# Mutating an antibody Fv against a DUF4406 protein

The starting design is an antibody Fv whose heavy chain (HC) and light chain (LC) both rest on the target, a DUF4406 domain-containing protein from Flavobacteriaceae.

Starting design: VH: EVQLVQSGAEVKKPGASVKVSCKASGYTFKRYNIHWVRQAPGQGLEWIGGIILLFLEPIYRRKFQGRVTMTADTSTSTVYMELSSLRSEDTAVYYCARDRGGGLDYWGQGTLVTVSS VL: DVQVTQSPSSLSASVGDRVTITCRSSQSLSLSETINLLSWYLHKPGKAPQLLIYEASVRHSGVPDRFSGSGSGTDFTLTISSLQPEDFATYYCMQSINNLRTFGQGTKVEIK

Target: MKQKIYIAGKVTGLPPEEVAAKFATTCARVAMEGLEPISPIEVVNNPEAEWNSAMKQCLNALMKCDAVLAMPCYEQSRGAKVELWLSFNLSIPVFFELEELKQWNNSRQPTQ

Backbone model:
């Protein structure tokens, strides 16, 4: 079963094309490692969603994930910070670099 | 190379306080949490509490609530644990350890705290 | 509070033996379908503890292949397939569910 990786980053207040490109690139890199990326853009699937409703959907999705990958833009996102705070409090692994996530993923494989 | 270096041994009287430091190096300090674990003579390992460094937010085992304070100085990459109202049963080796939710992967060398009359 | 109990409290073994230590939790340690928040440590007198296994079954970097972890939910096992002289130590499991940590009482592995 593929591990689910929640992608935390800033969505609100950014140009839609910039948001789409950043998340798509990160999701593709996560997928290349044999992991299932979970994007808040796909989870909410509504650029006009009210913040509380979008946040509830994202938190529900996060609760089903095995780890979080935080993009640098998380620092400017109230929603991403809430997700990270919850992840730390629930012991959900949080990675700030793709290389750390790759190392974590590799450590889960049996040695031949 | 990840390192956690703790302050030196302390001898205290009952009722006093002790403050142990833990200086981190070799990684991005705020990205990992720091926990404190102690071992009293003849006993197993006992978790005291930890601090979520990204938010500077501590959580303590209920047993220590009201007697322990965990703080950090991000400019020096140092975490502090202060234990007050010391009793003889607080005599132990105190360890700091790094955590990202997958376990305590790197540990300090330990700090012996002796509480004697 | 979540309780964890190790078995046995101590054992005597020879170099080359297979050693099995169990850890039982009073509550499920499942974070997700694939992640259980149980870790194993090795502790020798005068030294800091060392992480062996995290997430029930994942070897920490640099840990020899003879160490393996298994189990899920409430029942977990650490196995040393062929005991080496440096493996005589006290072993601890630790749970990390609910933003808390609880160590088992320890299992002392002694040379016979």
């Amino acid at each position: 079963m593929k591990q689910k990786i929640y992608i935390a980053g800033k969505v609100t207040g950014l140009p839609p094309e910039e948001v789409a490109a950043k998340f798509a690139t990160t999701c593709a890199r996560v997928a290349m490692e044999g992991l299932e990326p979970i994007s808040p853009i796909e989870v909410v699937n509504n650029p006009e969603a009210e913040w509380n409703s979008a946040m509830k959907q994202c938190l529900n999705a996060l609760m089903k994930c095995d780890a979080v990958l935080a993009m640098p833009c998380y620092e400017q996102s109230r929603g991403a910070k809430v997700e990270l705070w919850l992840s730390f409090n629930l012991s959900i692994p949080v990675f700030f670099e793709l290389e750390e996530l790759k190392q974590w993923n590799n450590s889960r494989q049996p040695t031949q | 190379e990840v390192q956690l270096v703790q302050s030196g041994a302390e001898v205290k009287k009952p009722g006093a306080s002790v403050k142990v430091s833990c200086k981190a190096s070799g990684y991005t300090f705020k990205r990992y949490n720091i926990h404190w674990v102690r071992q009293a003579p003849g006993q197993g390992l006992e978790w005291i509490g930890g601090i979520i460094l990204l938010f500077l937010e501590p959580i303590y085992r209920r047993k220590f609530q009201g007697r322990v304070t965990m703080t950090a100085d991000t400019s020096t990459s140092t975490v502090y644990m202060e234990l007050s109202s010391l009793r003889s049963e607080d005599t132990a080796v105190y360890y700091c350890a790094r955590d990202r939710g997958g376990g305590l992967d790197y540990w300090g060398q330990g700090t012996l705290v002796t509480v004697s009359s | 509070d979540v309780q964890v109990t190790q078995s046995p409290s101590s054992l005597s073994a020879s170099v080359g033996d297979r050693v099995t230590i169990t850890c039982r939790s009073s509550q499920s340690l499942s974070l997700s379908e694939t992640i259980n928040l149980l870790s194993w440590y090795l502790h020798k007198p005068g030294k800091a503890p060392q992480l062996l296994i995290y997430e029930a079954s994942v070897r920490h970097s640099g840990v020899p292949d003879r160490f393996s972890g298994s189990g899920s939910g409430t029942d977990f096992t650490l196995t040393i397939s062929s005991l080496q002289p440096e493996d005589f130590a006290t072993y601890y499991c630790m749970q990390s569910i609910n933003n808390l940590r609880t160590f088992g009482q320890g299992t002392k592995v002694e040379i016979k």

Numbering is sequential along each chain. Binder residues carry HC or LC, and residues without a prefix are the target's. All structures here, and all gains, losses and ties in binding, are computed rather than measured.

CDR-H2 covers a hydrophobic helix face made of L84, W85 and F88, while CDR-H1 and CDR-H3 reach F96 and F95. CDR-L1 lies against M1, Q3, D66 and I92, CDR-L2 meets W104 and R108, and CDR-L3 hydrogen-bonds to N89 and S91.

Each variant is made from, and compared with, the best design so far, called the reference.

## HC E57P

HC E57 lies against W85 and hydrogen-bonds to it. Is proline here bad news for binding?

Yes, predicted binding suffers badly. The model cannot place this variant reliably, so its contacts are unknown. Proline cannot make the side-chain hydrogen bond and may also distort CDR-H2.

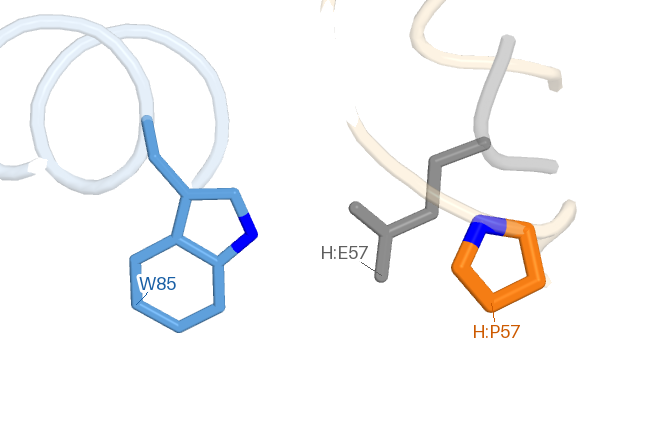
HC E57P beside W85, with the old side chain gray, the new one orange and the target blue. Here and below, any dashes link polar atoms that lie close in one sampled model; some don't hold up in repeat predictions, and the text doesn't count them.

## LC L31I and LC I35Y

In CDR-L1, LC L31 touches I92 and LC I35 touches D66. Is the double mutant predicted to be better, worse or tied?

Worse. LC Y35 reaches P93 and bonds to the S91 backbone, but LC I31 loses I92, and LC T34 loses its bond to D66. The tyrosine's gains apparently fail to cover the losses along the loop.

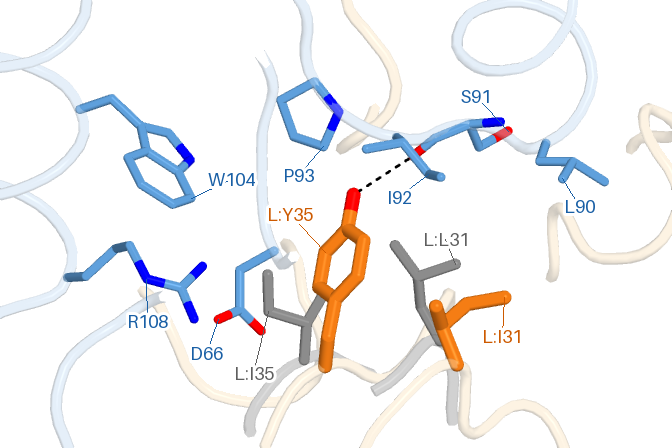
LC I35Y and LC L31I near D66, S91, I92 and P93.

## HC F55R and LC S96D

HC F55 covers L84, W85 and F88, and LC S96 makes a backbone hydrogen bond to S91. How do arginine and aspartate at these positions change predicted affinity?

They lower it sharply, and no dependable pose emerges. Burying a charge against the hydrophobic helix is probably costly, though either mutation could be responsible.

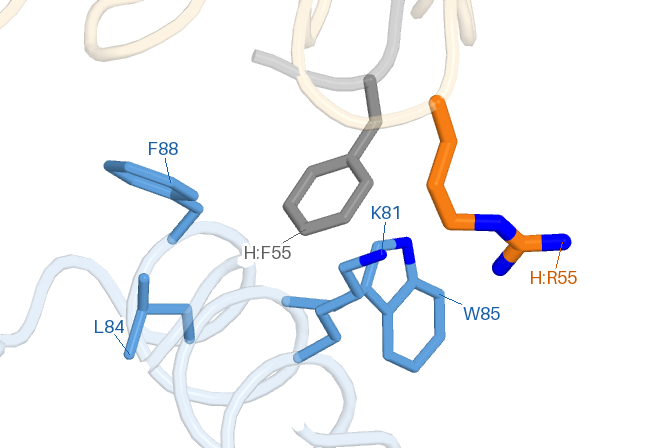
HC F55R with K81, L84, W85 and F88.

## LC L31V

LC L31, which rests on I92, now changes alone. How is the valine variant expected to bind compared with the reference?

More weakly. Like isoleucine, valine keeps no stable contact with the target. Both branch next to the backbone, which suggests that reaching I92 takes leucine's shape as well as its hydrophobicity.

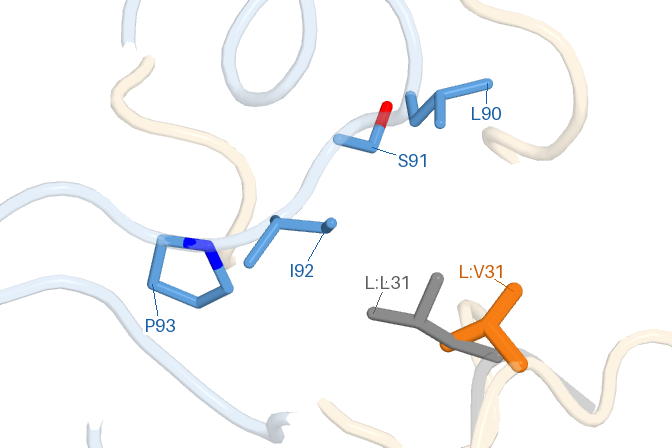
LC L31V beside L90, S91, I92 and P93.

## HC I52L and LC I35Y

HC I52 sits on F88, and LC I35 on D66. Do these mutations favor or disfavor complex formation in the model?

They disfavor it. HC L52 only grazes the helix, although HC L54 gains Y74 and L84. LC Y35 again finds S91 and P93, while LC L31 loses I92, LC S32 its bond to D66, and LC T34 its bond to Q3. Both tyrosine variants lose CDR-L1 contacts, so the large ring may displace the loop, but neither tests it alone.

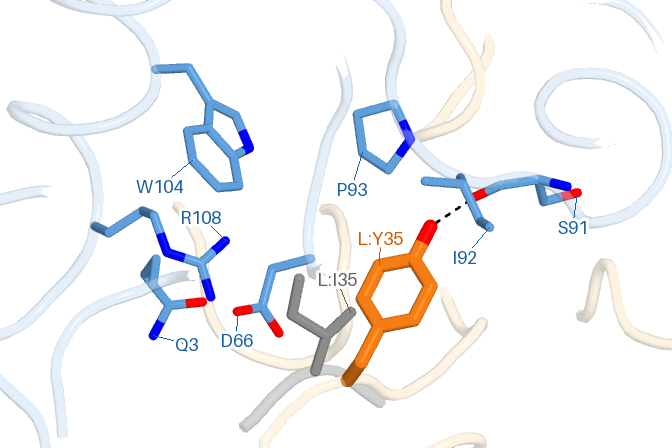
LC I35Y among Q3, D66, S91, I92 and P93.

## HC L54I, LC E55W and LC N98Y

HC L54 contacts F88, LC E55 bonds to W104 and forms a salt bridge with R108, and LC N98 brushes N89. How do the three mutations alter the predicted interaction?

They diminish it. HC I54 adds Y74 and F96, but HC F55 slips off F88. LC W55 lies against P93 and W104 without the glutamate's polar bonds, and LC Y98 still only brushes N89. Losing the charge pair is one plausible cause.

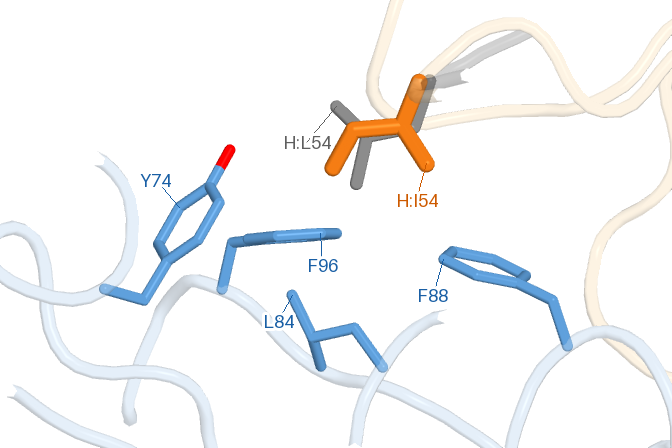
HC L54I with Y74, L84, F88 and F96.

## LC S32T

LC S32 hydrogen-bonds to D66. Is threonine here bad news for binding?

No, predicted binding rises, and this variant becomes the reference. The bond to D66 persists, while across the interface HC L54 gains L84 and HC F55 loses F88. These contacts do not clearly explain the gain, though threonine's extra methyl may steady the loop.

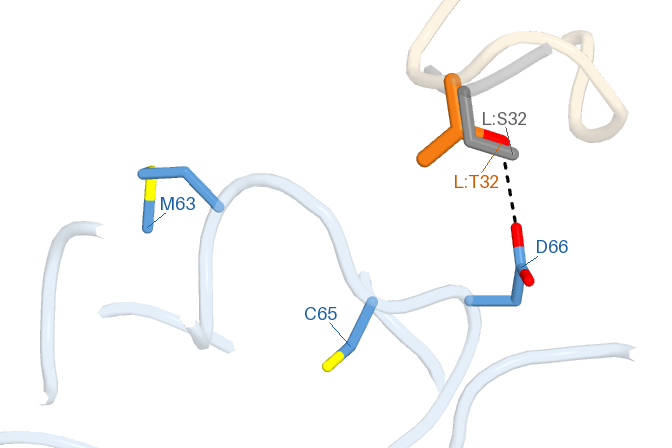
LC S32T near M63, C65 and D66.

## HC E57D, HC R100N and LC V58L

In the new reference, HC E57 bonds to W85, HC R100 only skims F95, and LC V58 rests on S107 and R108. Does the triple mutant come out better, worse or tied?

About tied in predicted binding, so the reference stays. HC D57 and LC L58 keep the same partners, while HC N100 has no lasting one. HC F55 regains F88 and LC T34 adds a backbone bond to R108, but LC Y54 loses W104. The changes may be individually mild, or they may cancel.

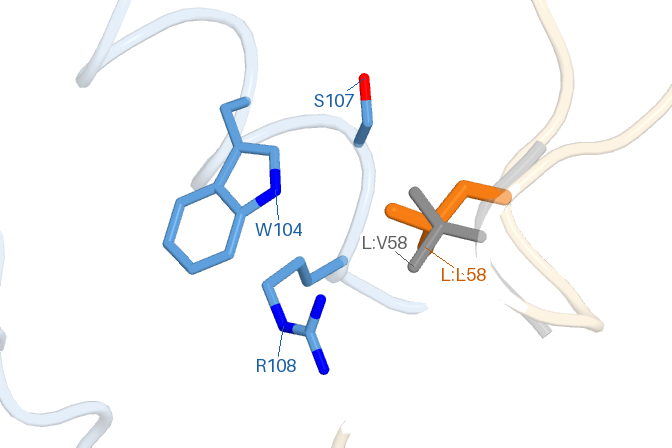
LC V58L beside W104, S107 and R108.

## HC R31S

HC R31, in CDR-H1, lies on F96 and forms a salt bridge with E97. How does serine change affinity for the target?

It is predicted to lower it. HC S31 still touches F96, but the salt bridge goes, as does the contact of LC Y54 with W104. The likely cost is giving up E97 with nothing in return.

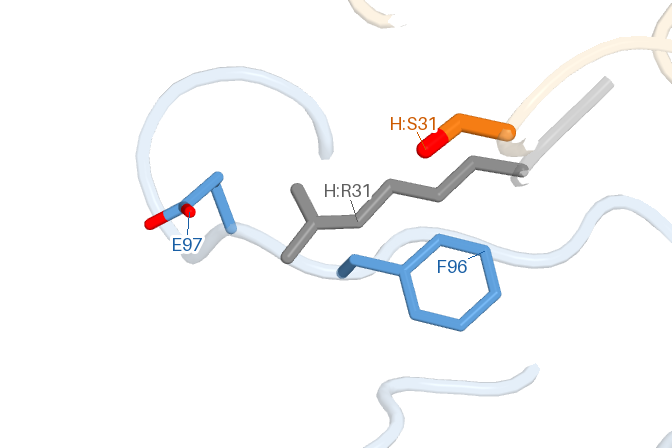
HC R31S with F96 and E97.

## HC R31K and LC N99Y

HC R31, the partner of F96 and E97, now changes along with LC N99, which touches and hydrogen-bonds to N89. How does this variant bind compared with the reference?

More weakly, by the prediction. HC K31 keeps F96 but misses E97 despite its charge, and LC Y99 hardly meets N89. Each site loses a polar interaction, and either loss could matter.

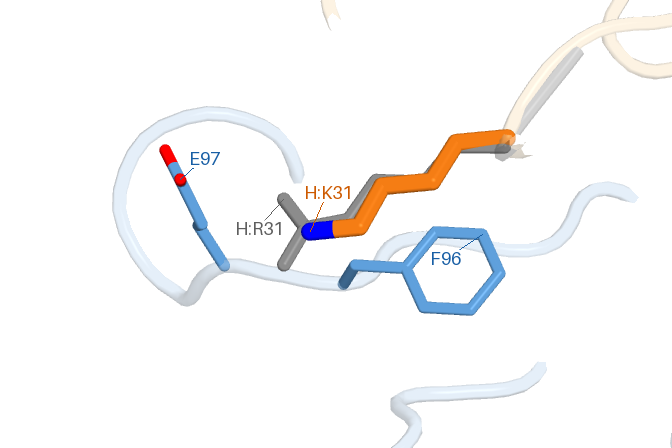
HC R31K with F96 and E97.

## HC L54I and HC E57D

HC L54 contacts L84 and F88, and HC E57 bonds to W85. Is complex formation favored or disfavored by these conservative mutations?

Disfavored, in the model. HC D57 keeps its bond, while HC I54 holds F88 and trades L84 for Y74 and F96. HC L54I has appeared in two weaker variants and HC E57D in a tie, so suspicion leans toward the isoleucine, without proof.

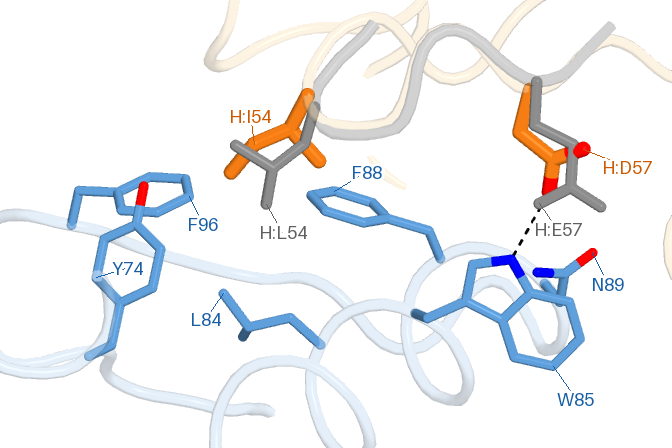
HC L54I and HC E57D near Y74, L84, W85, F88 and F96.

## HC R31H, HC R100Y and LC V58T

HC R31 engages F96 and E97, HC R100 skims F95, and LC V58 touches S107 and R108. How do these mutations alter the modelled interaction?

They enhance it, and all three join LC S32T in the reference. HC H31 keeps F96 and exchanges the salt bridge for a hydrogen bond to Y74. HC Y100 settles against F95, and LC T58 retains valine's partners. HC K30 also pairs with E75, and HC E57 leans on W85.

Unlike serine or lysine, histidine finds a replacement polar partner, and tyrosine suits an aromatic neighbor. Either may help, but their effects are not separated.

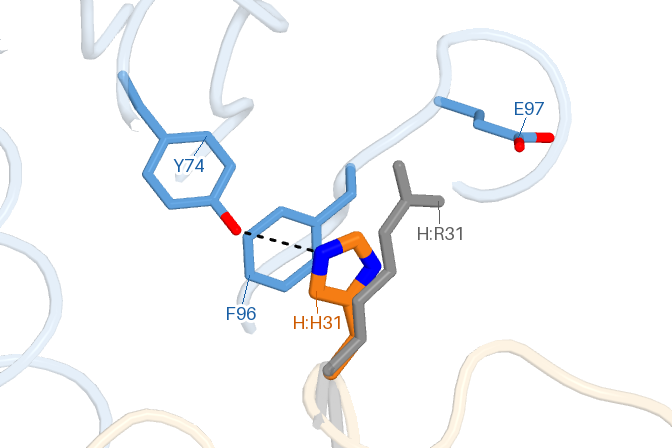
HC R31H with Y74, F96 and E97.

## LC T32D and LC R59H

LC T32 touches and hydrogen-bonds to D66, while LC R59 has no regular target partner. Are aspartate and histidine here bad news for binding?

Yes, predicted binding falls steeply. LC D32 leaves D66 and only grazes M63 and K64, LC T34 loses its bond to Q3, and LC H59 scarcely reaches S107. Repulsion between the two aspartates is the likeliest explanation, since serine and threonine both offer D66 a hydrogen-bond donor.

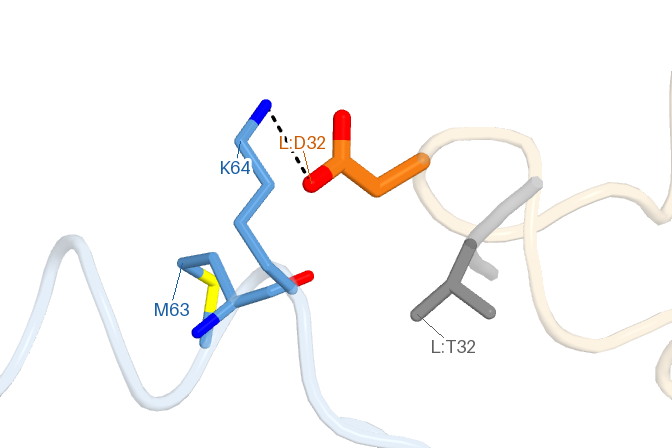
LC T32D near M63 and K64, with the old binder laid onto the new pose.

## HC F55M and LC N98P

HC F55 now lies across K81, L84 and W85, and LC N98 brushes N89. Is this variant predicted to be better, worse or tied?

Much worse. HC M55 keeps K81 and W85 but loses L84, and LC P98 makes only glancing contact with N89 and L90. Flexible methionine may cover the helix less well than a flat ring, and proline may strain CDR-L3.

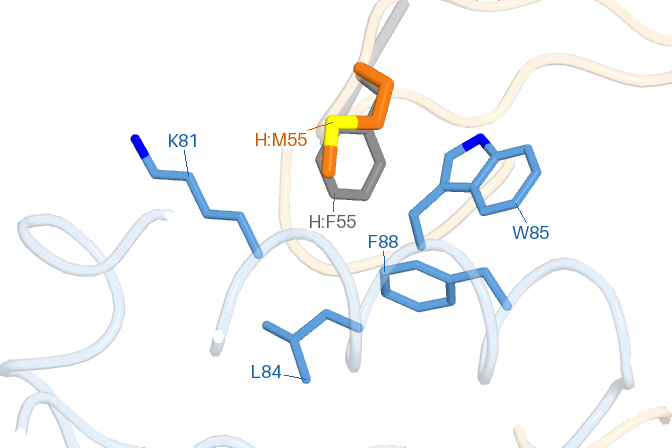
HC F55M with K81, L84, W85 and F88.

## HC G101A and HC G102N

In CDR-H3, HC G101 just reaches P93, and HC G102 makes no consistent contact. How does giving them side chains change predicted affinity?

It raises it greatly, and both mutations are kept. HC A101 lightly meets P93 and W104, while HC N102 sits against S91 and bonds to its backbone. That bond plausibly helps, and replacing two glycines may also stiffen the loop.

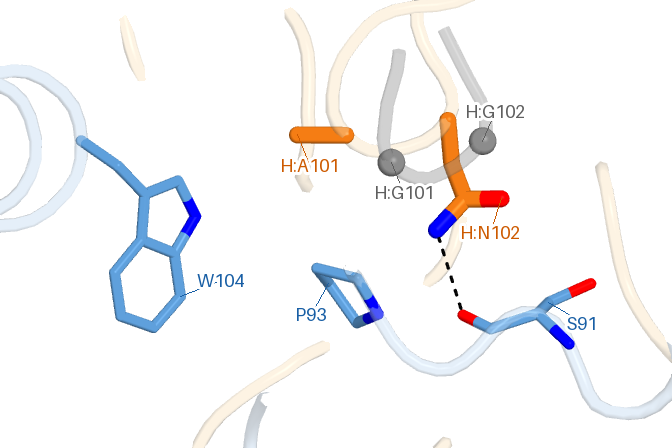
HC G101A and HC G102N beside S91, P93 and W104.

## The resulting design

The best design carries HC R31H, HC R100Y, HC G101A, HC G102N, LC S32T and LC V58T. It is predicted to bind far better than the start.

Final design: VH: EVQLVQSGAEVKKPGASVKVSCKASGYTFKHYNIHWVRQAPGQGLEWIGGIILLFLEPIYRRKFQGRVTMTADTSTSTVYMELSSLRSEDTAVYYCARDYANGLDYWGQGTLVTVSS VL: DVQVTQSPSSLSASVGDRVTITCRSSQSLSLTETINLLSWYLHKPGKAPQLLIYEASTRHSGVPDRFSGSGSGTDFTLTISSLQPEDFATYYCMQSINNLRTFGQGTKVEIK

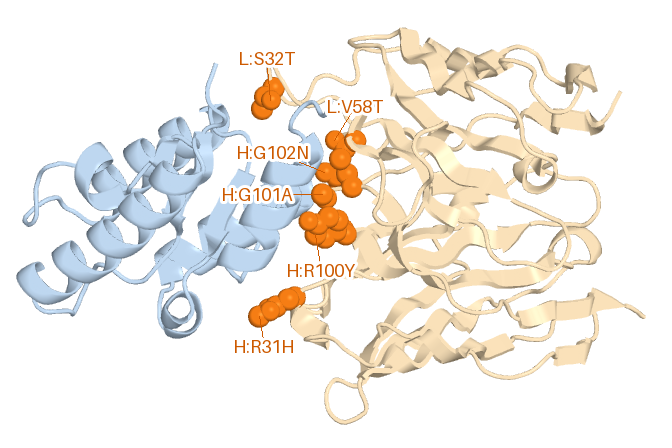
The final complex, with the target pale blue, the binder pale orange and the mutated side chains as orange spheres.

## What this target wants from a binder

The predictions favor hydrophobic cover over L84, W85 and F88, supplied by HC I52, HC L54 and the ring of HC F55, with a carboxylate at HC 57 bonding to W85. Nearby, the best design sets histidine at HC 31 against Y74 and F96, and tyrosine at HC 100 against F95.

On the polar surfaces, they favor a hydroxyl at LC 32 for D66, preferably threonine's, and alanine plus asparagine at HC 101 and HC 102 near S91. They also support keeping LC L31 on I92, LC T34 on Q3 and D66, LC E55 on W104 and R108, and LC N99 on N89.

Variants fare worse in the predictions when they put an acid beside D66, proline at HC 57 or LC 98, tyrosine at LC 35 or a non-aromatic residue at HC 55, although most of these come with other mutations. Even swaps among leucine, isoleucine and valine deserve caution at LC 31, HC 52 and HC 54, where shape appears to matter.